The target is the RNA-binding protein KhpA from a Deltaproteobacteria bacterium.

Target sequence: MQPGNRAIDLLGFIARGLVSRPEEISIEQVEDERGRLLRLKVAPSDLGMVIGREGATATAIRAVLTAATANEINARLDIVD

Starting nanobody, numbered sequentially along the chain: QVQLQESGGGLVQPGGSLRLSCAASGRLFSMHVHSWFRQAPGKEREFVAVASNLLKFLFYADSVQGRFTVSRDDAKNTVYLQMNSLKPEDTAVYYCAITNVDRDGDYKRYWGQGTQVTVSS

Structure prediction before any mutation:
Amino acid sequence: MQPGNRAIDLLGFIARGLVSRPEEISIEQVEDERGRLLRLKVAPSDLGMVIGREGATATAIRAVLTAATANEINARLDIVD
Amino acid sequence: QVQLQESGGGLVQPGGSLRLSCAASGRLFSMHVHSWFRQAPGKEREFVAVASNLLKFLFYADSVQGRFTVSRDDAKNTVYLQMNSLKPEDTAVYYCAITNVDRDGDYKRYWGQGTQVTVSS
């Protein structure tokens, strides 16, 4: 089992449960100077559902991603359309 | 300020079952997330399962999918890990964890002390 696959799989599973157009989901793992960043792209019409009121859903998603790793304090996630 | 207490570990034969409990005390916010990890001797701590009540979501490591089940008793702030069809490869110390978002918006990770599970013939 590859570690990078788990984070992408987990994020994909969460997003599919939230959006109305799951076929528009794409997930990119990128490396920047601060380390690993996950970038979730959804249909523009689904952006509000994934972010949630005052960002609450996005915060919950980041908490789940963080909770699934033994070593990270906070998961890094960008949500874009 | 969250304390976690695991229990339910022990010695079991291959094919057997155990149920682990993780009782939490202290302030849990609505966005808290429960997770289970395990660590076998000489290996890194590895992910087993994660559960979010807010997202109504459960996710398992491939190695335990279909054999392990997470459940909750919200009145007791307790999460369970039902482990069926146990294999020698499941031998490890099992840790529960909570990822909690405090009033300042910071994530805090809390770990239990662990409970030993040994699967041997």

All structures and outcomes here are computed predictions, not measurements.

## Candidate 1: L55M and F59Y

Both replacements fall in the binder's CDR2, where L55 rests on target A60 and I61, and F59 on target L10 and F13. The candidate ranks about level with the starting design, which remains the reference, the best design so far. M55 finds no lasting partner, while Y59 keeps the old ring's contacts, suggesting there is room for its added hydroxyl.

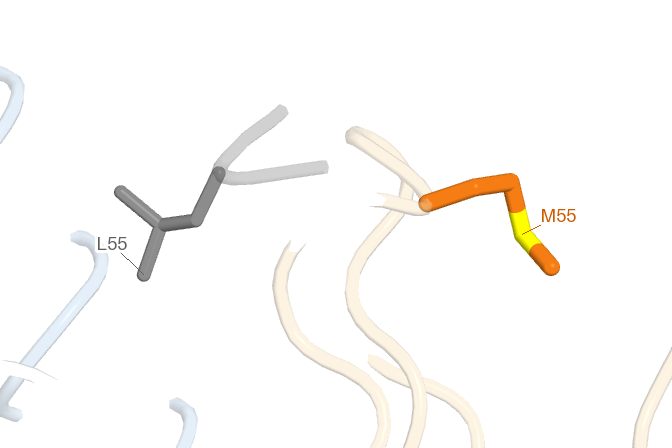
L55M, with the old binder overlaid on the new pose, shows the old side chain in gray and the new in orange; target residues, blue in these close-ups, are too distant to be drawn. Throughout, dashed lines are the polar contacts of just the one model drawn; the text counts only contacts that most of the models share.

## Candidate 2: S35K and Y107E

Binder S35, in CDR1, touches target A67 and hydrogen-bonds to its backbone. Y107, in CDR3, bonds to the backbone of target T59 and lies against R62, A63 and N74. The predicted effect is strongly negative, and the model cannot place the binder reliably. A long, charged lysine may not fit where serine sits so close to a helix, though glutamate could also be responsible.

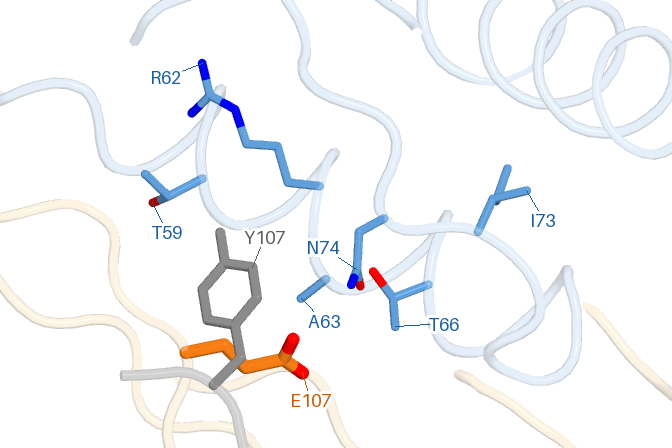
Y107E is shown with target T59, R62, A63 and N74.

## Candidate 3: F57Q and F59L

Binder F57 covers a hydrophobic patch of target L10, F13, I14 and V64, with F59 beside it on L10 and F13. This pair ranks far worse. Q57 touches only I14, bonding to its backbone, and L59 moves to F13 and I14. A hydrogen bond is probably poor compensation for uncovering that greasy surface.

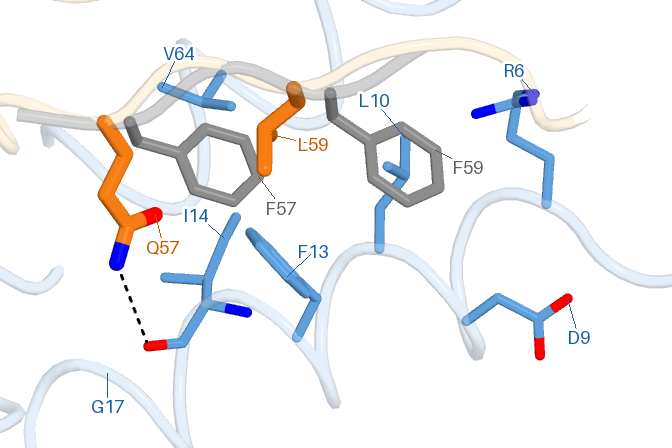
F57Q and F59L are shown with target L10, F13, I14 and V64.

## Candidate 4: T99V and Y107Q

In CDR3, T99 touches target A67, and Y107 spans target T59, R62, A63 and N74. The calculation favors this candidate, making it the new reference. V99 reaches A63 and T66 as well as A67, while Q107 hydrogen-bonds to T66 and stays against N74. Valine swaps threonine's hydroxyl for a methyl, which plausibly suits an alanine-rich helix face, and glutamine suits the polar edge. Either may account for the gain.

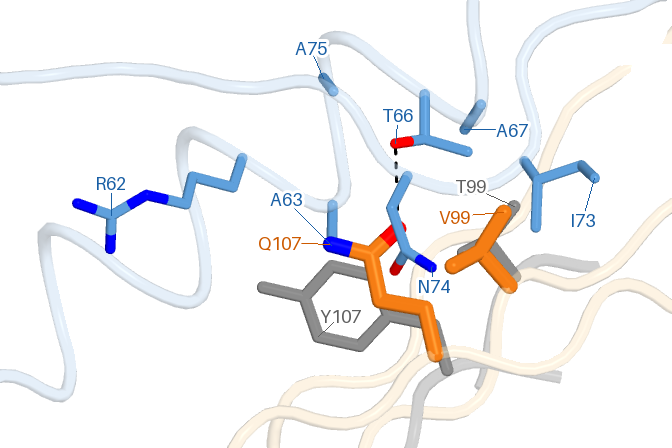
Y107Q and T99V are shown with target A63, T66, A67 and N74.

## Candidate 5: F59S and Q107Y

Here the binder gives up the F59 ring on target L10 and F13, along with Q107, which meets target T66 and N74. The predicted effect is roughly neutral, so the reference stands. S59 only grazes L10, and Y107 recovers its original contacts. A ring at 59 appears dispensable, at least alongside this tyrosine.

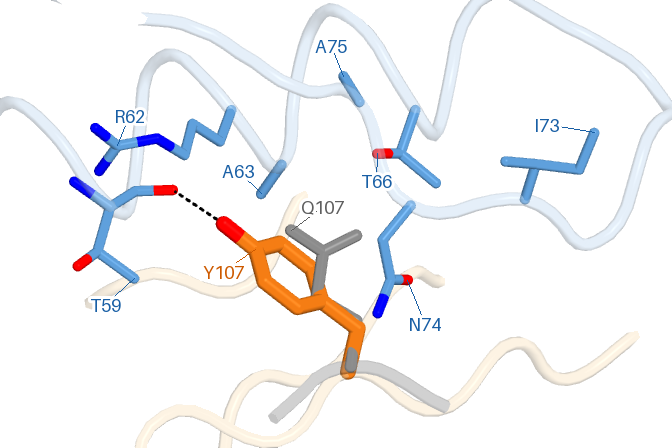
Q107Y is shown with target T59, R62, A63 and N74.

## Candidate 6: F57L and R109Y

Binder F57 lies on the target's hydrophobic patch, while R109, in CDR3, hydrogen-bonds to the backbone of target T66, T69 and E72. The ranking hardly moves, and neither replacement is kept. L57 still reaches F13, I14 and V64, so an aliphatic side chain seems adequate there. Y109 touches T66 without the arginine's bonds, and binder S35 loses its own bond. A new one between binder R45 and target N71 may partly compensate.

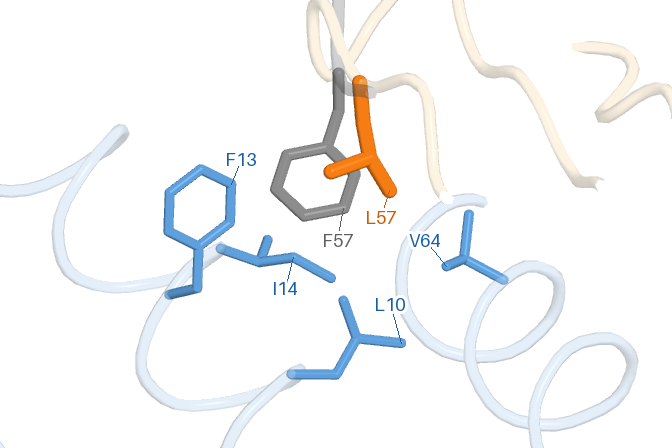
F57L is shown with target L10, F13, I14 and V64.

## Candidate 7: M31N and V99A

M31, in the binder's CDR1, leans on target A56 and T59, and V99 on target A63, T66 and A67. The calculation disfavors the pair. N31 retains only A56, and A99 just brushes A63. Both side chains are smaller and less hydrophobic, probably leaving this helix less well covered.

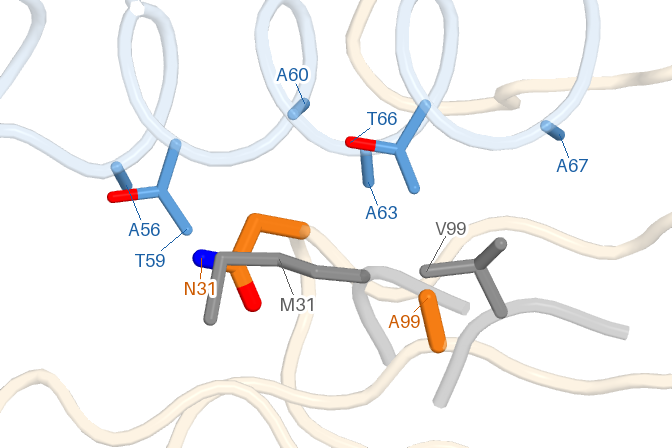
M31N and V99A are shown with target A56, T59, A63, T66 and A67.

## Candidate 8: F59I and V99S

These replacements remove binder F59 from target L10 and F13, and V99 from target A63, T66 and A67. The result ranks far below the reference. The binder shifts, I59 holds only L10, and S99 scarcely reaches A63. Since an earlier candidate tolerates serine at 59, the small, polar residue at 99 is the likelier cause, though isoleucine's branched shape could contribute.

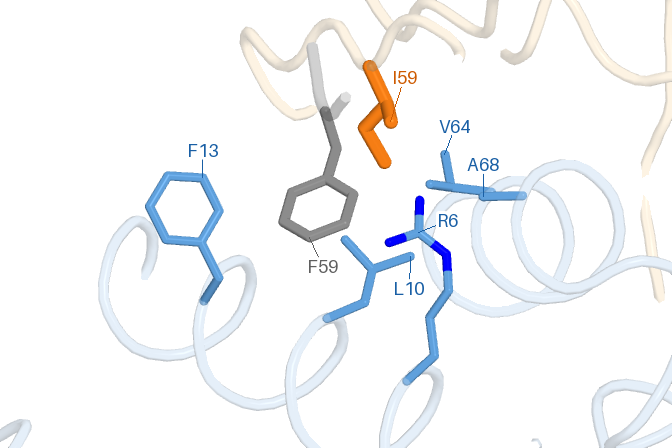
F59I is shown with target R6, L10, F13 and V64.

## Candidate 9: L55A and F57Y

Binder L55 sits on target A60 and I61, next to F57 on target L10, F13, I14 and V64. The predicted effect is negative. Neither new residue maintains a contact. Alanine is probably too short, and tyrosine's hydroxyl may be unwelcome in such nonpolar surroundings.

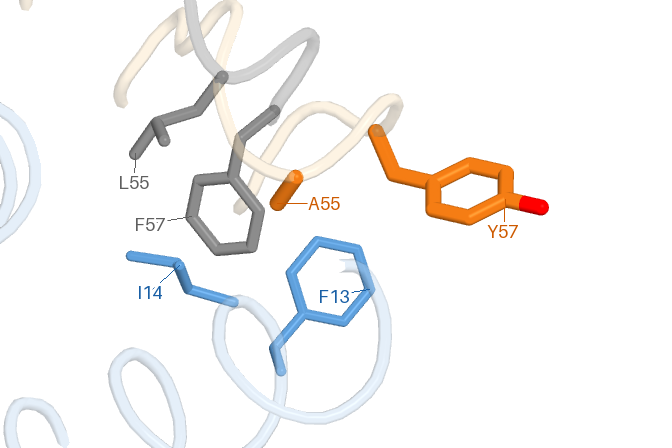
F57Y and L55A are shown near target F13 and I14, with the old binder overlaid on the new pose.

## Candidate 10: L55R and V99A

Binder L55 and V99 touch the same stretch of target helix, the first at A60 and I61, the second at A63, T66 and A67. This candidate is strongly disfavored by the calculation. R55 turns to target L18, A99 hardly reaches A67, and binder Q107 loses its bond to T66. Thinning the hydrophobic contact in both places likely explains the drop.

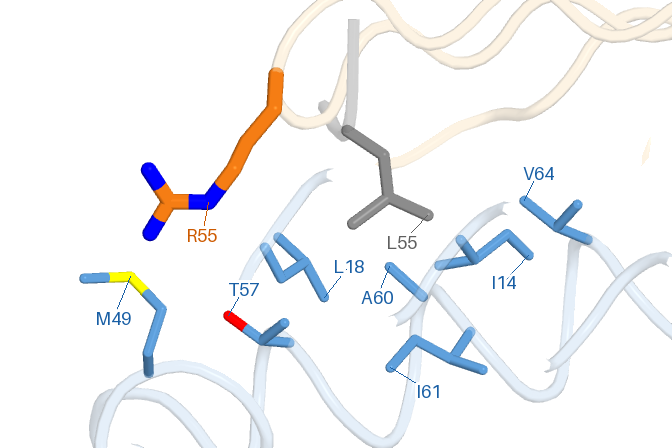
L55R is shown with target L18, A60 and I61.

## Candidate 11: V50E and F57N

V50, in the binder's CDR2, touches target V64, which F57 also covers along with L10, F13 and I14. The pair ranks much worse, and no dependable binding arrangement emerges. Burying a carboxylate and an amide against hydrocarbon would strip them of water while offering few bonding partners, a plausible cause.

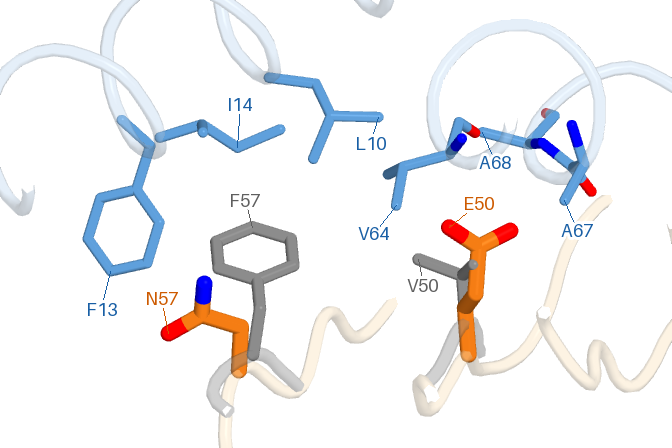
F57N and V50E are overlaid on the earlier design's pose, with target L10, F13, I14 and V64.

## Candidate 12: S35G and L58I

Binder S35 hydrogen-bonds to the backbone of target A67, whereas L58, in CDR2, makes no regular contact. The predicted effect is large and negative. Neither G35 nor I58 engages the target, and binder M31 and V33 lose contacts too. Serine may help seat CDR1, although its bond alone cannot explain this, since candidate 6 loses it without falling in rank.

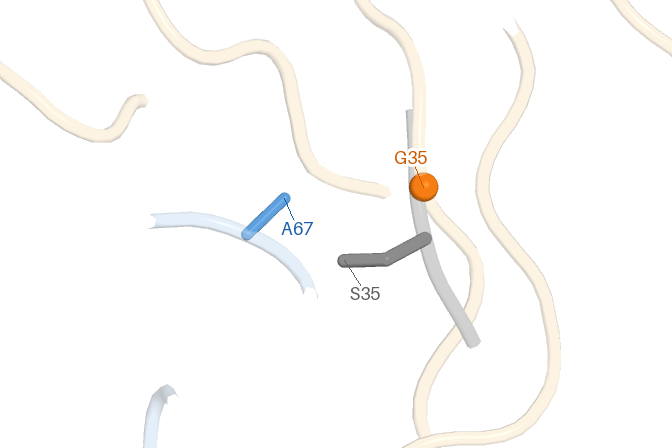
S35G is shown with target A67.

## Candidate 13: L55R and V101I

Binder L55 contacts target A60 and I61, and V101, in CDR3, contacts target T59. Again the candidate ranks far worse. I101 moves to A63, and R55 once more leaves the leucine's site for L18. A second large drop with this arginine suggests that its length and charge suit the site poorly.

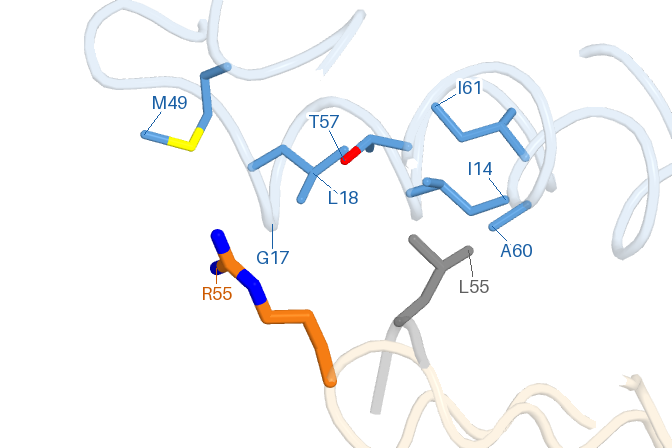
L55R is shown with target I14, L18, A60 and I61.

## Candidate 14: L54R and F59Y

In CDR2, L54 only skims target A56 and A60, while F59 lies on target L10 and F13. The predicted effect is positive, and this becomes the reference. R54 settles against A60, Y59 preserves the ring's contacts, and binder Q107 gains hydrogen bonds with target N74. Arginine's long stem may supply contact while its charge stays in water, but the two replacements cannot be credited separately.

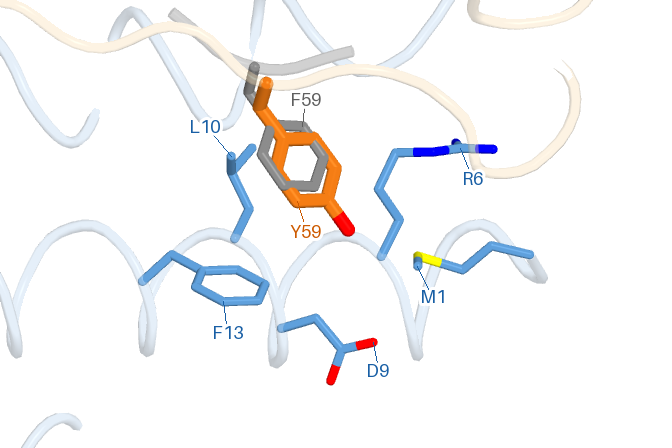
F59Y is shown with target R6, D9, L10 and F13.

## Candidate 15: R54F and F57I

Binder R54 touches target A60, and F57 covers target L10, F13, I14 and V64. The pair ranks better and is carried forward as the reference. F54 spans both A56 and A60, whose small side chains plausibly leave room for a flat ring. I57 keeps only F13, but binder V50 now reaches L10, and Q107 trades N74 for A63. The gain may come from this overall repacking, since position 57 itself touches less.

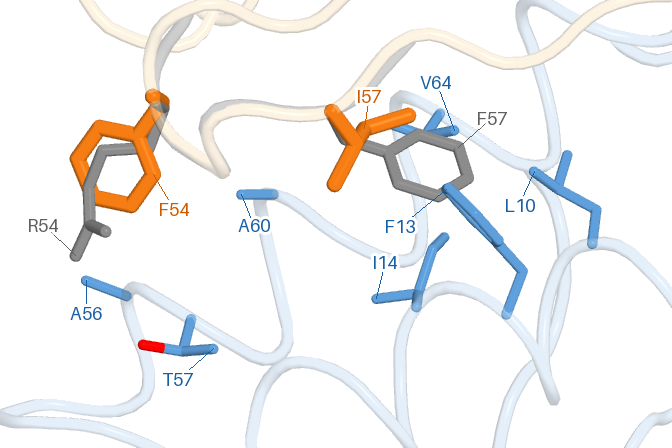
F57I and R54F are shown with target L10, F13, A56 and A60.

## Candidate 16: F54I and Q107T

Binder F54 lies across target A56 and A60, while Q107 touches target A63 and bonds to T66. The calculation disfavors these replacements. I54 holds only A60, and T107 touches T66 but bonds to N74 instead. Binder M31 also loses A56, T59 and A60, so reduced coverage of that end of the helix may be the cost.

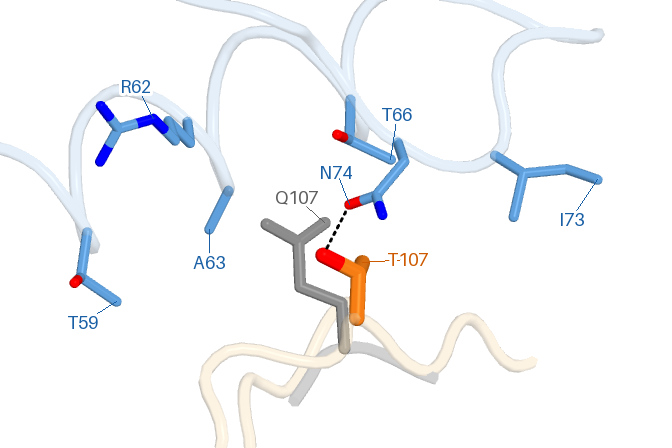
Q107T is shown with target A63, T66 and N74.

## Candidate 17: L55K and I57P

Binder L55 meets target A60 and I61, and I57 meets target F13. The predicted effect is sharply negative. K55 points toward L18, as arginine does, and P57 has no stable contact. Lysine likely shares arginine's mismatch, while proline may distort the CDR2 backbone.

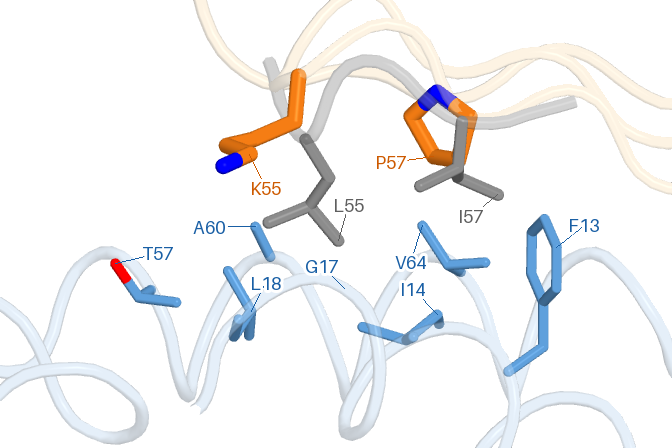
L55K and I57P are shown with target F13, L18 and A60.

## Candidate 18: S35G and L55Y

The binder's S35 bonds to target A67, and its L55 rests on target A60 and I61. This combination ranks far worse, leaving the reference unchanged. G35 barely reaches A67, and Y55 moves to target L18 and T57, hydrogen-bonding to the latter. Binder I57 lets go of F13, and F54 of A56. The bulky ring may unsettle CDR2, though glycine at 35 has already accompanied a large drop.

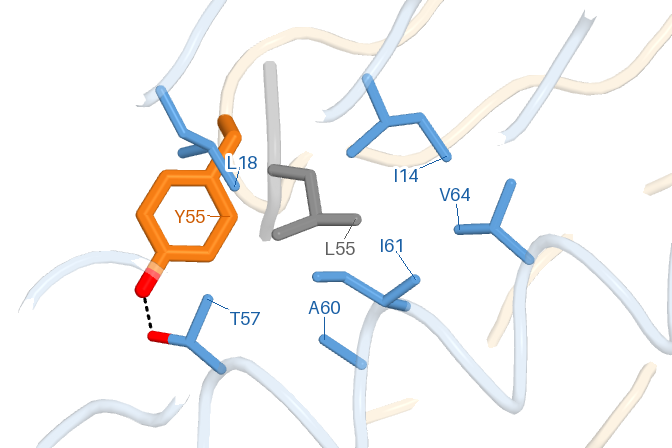
L55Y is shown with target L18, T57, A60 and I61.

## What the predictions favor

Candidate 15 is the best design overall. It carries L54F, F57I, F59Y, T99V and Y107Q, ranks far better than the start, and has a confidently predicted interface.

Final sequence: QVQLQESGGGLVQPGGSLRLSCAASGRLFSMHVHSWFRQAPGKEREFVAVASNFLKILYYADSVQGRFTVSRDDAKNTVYLQMNSLKPEDTAVYYCAIVNVDRDGDQKRYWGQGTQVTVSS

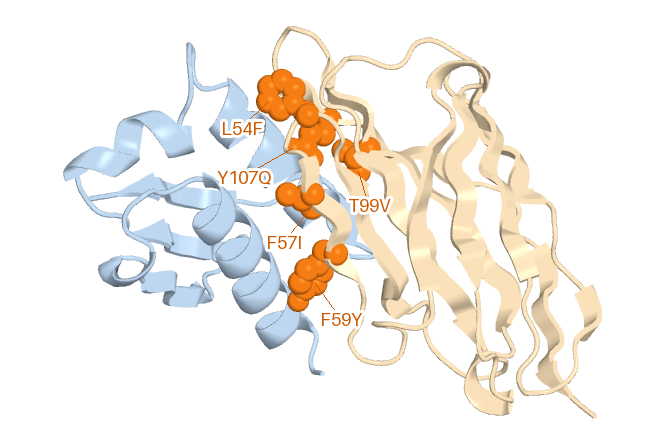
The final complex shows the target in pale blue and the binder in pale orange, with side chains that differ from the start as orange spheres.

The predictions favor hydrophobic coverage of the target's alanine-rich helix, from A56 to A68. Binder M31, V33, F54, L55 and V99 provide much of it, with framework F37, F47 and W111 extending the contact to target R6 and A70. Valine is preferred at 99, where alanine and serine appear only in lower-ranked candidates. Position 54 accepts phenylalanine or arginine, whereas 55 seems to need leucine or possibly methionine.

Against the patch of target L10, F13, I14 and V64, the calculation favors nonpolar residues: valine at binder position 50, and isoleucine, leucine or phenylalanine at 57. Position 59 is harder to read, with tyrosine, phenylalanine and serine tolerated, but leucine and isoleucine seen only in large drops.

Polar groups are favored where they have partners: binder S35 at the backbone of target A67, Q107 at T66, and R109 at the backbone of T66, T69 and E72, although tyrosine is tolerated at 107 and 109. The predictions argue against charge at 50 or 55, polar residues or proline at 57, a smaller side chain at 99, and glycine or lysine at 35. Because every candidate combines two replacements, these preferences are inferences, firmest where they recur.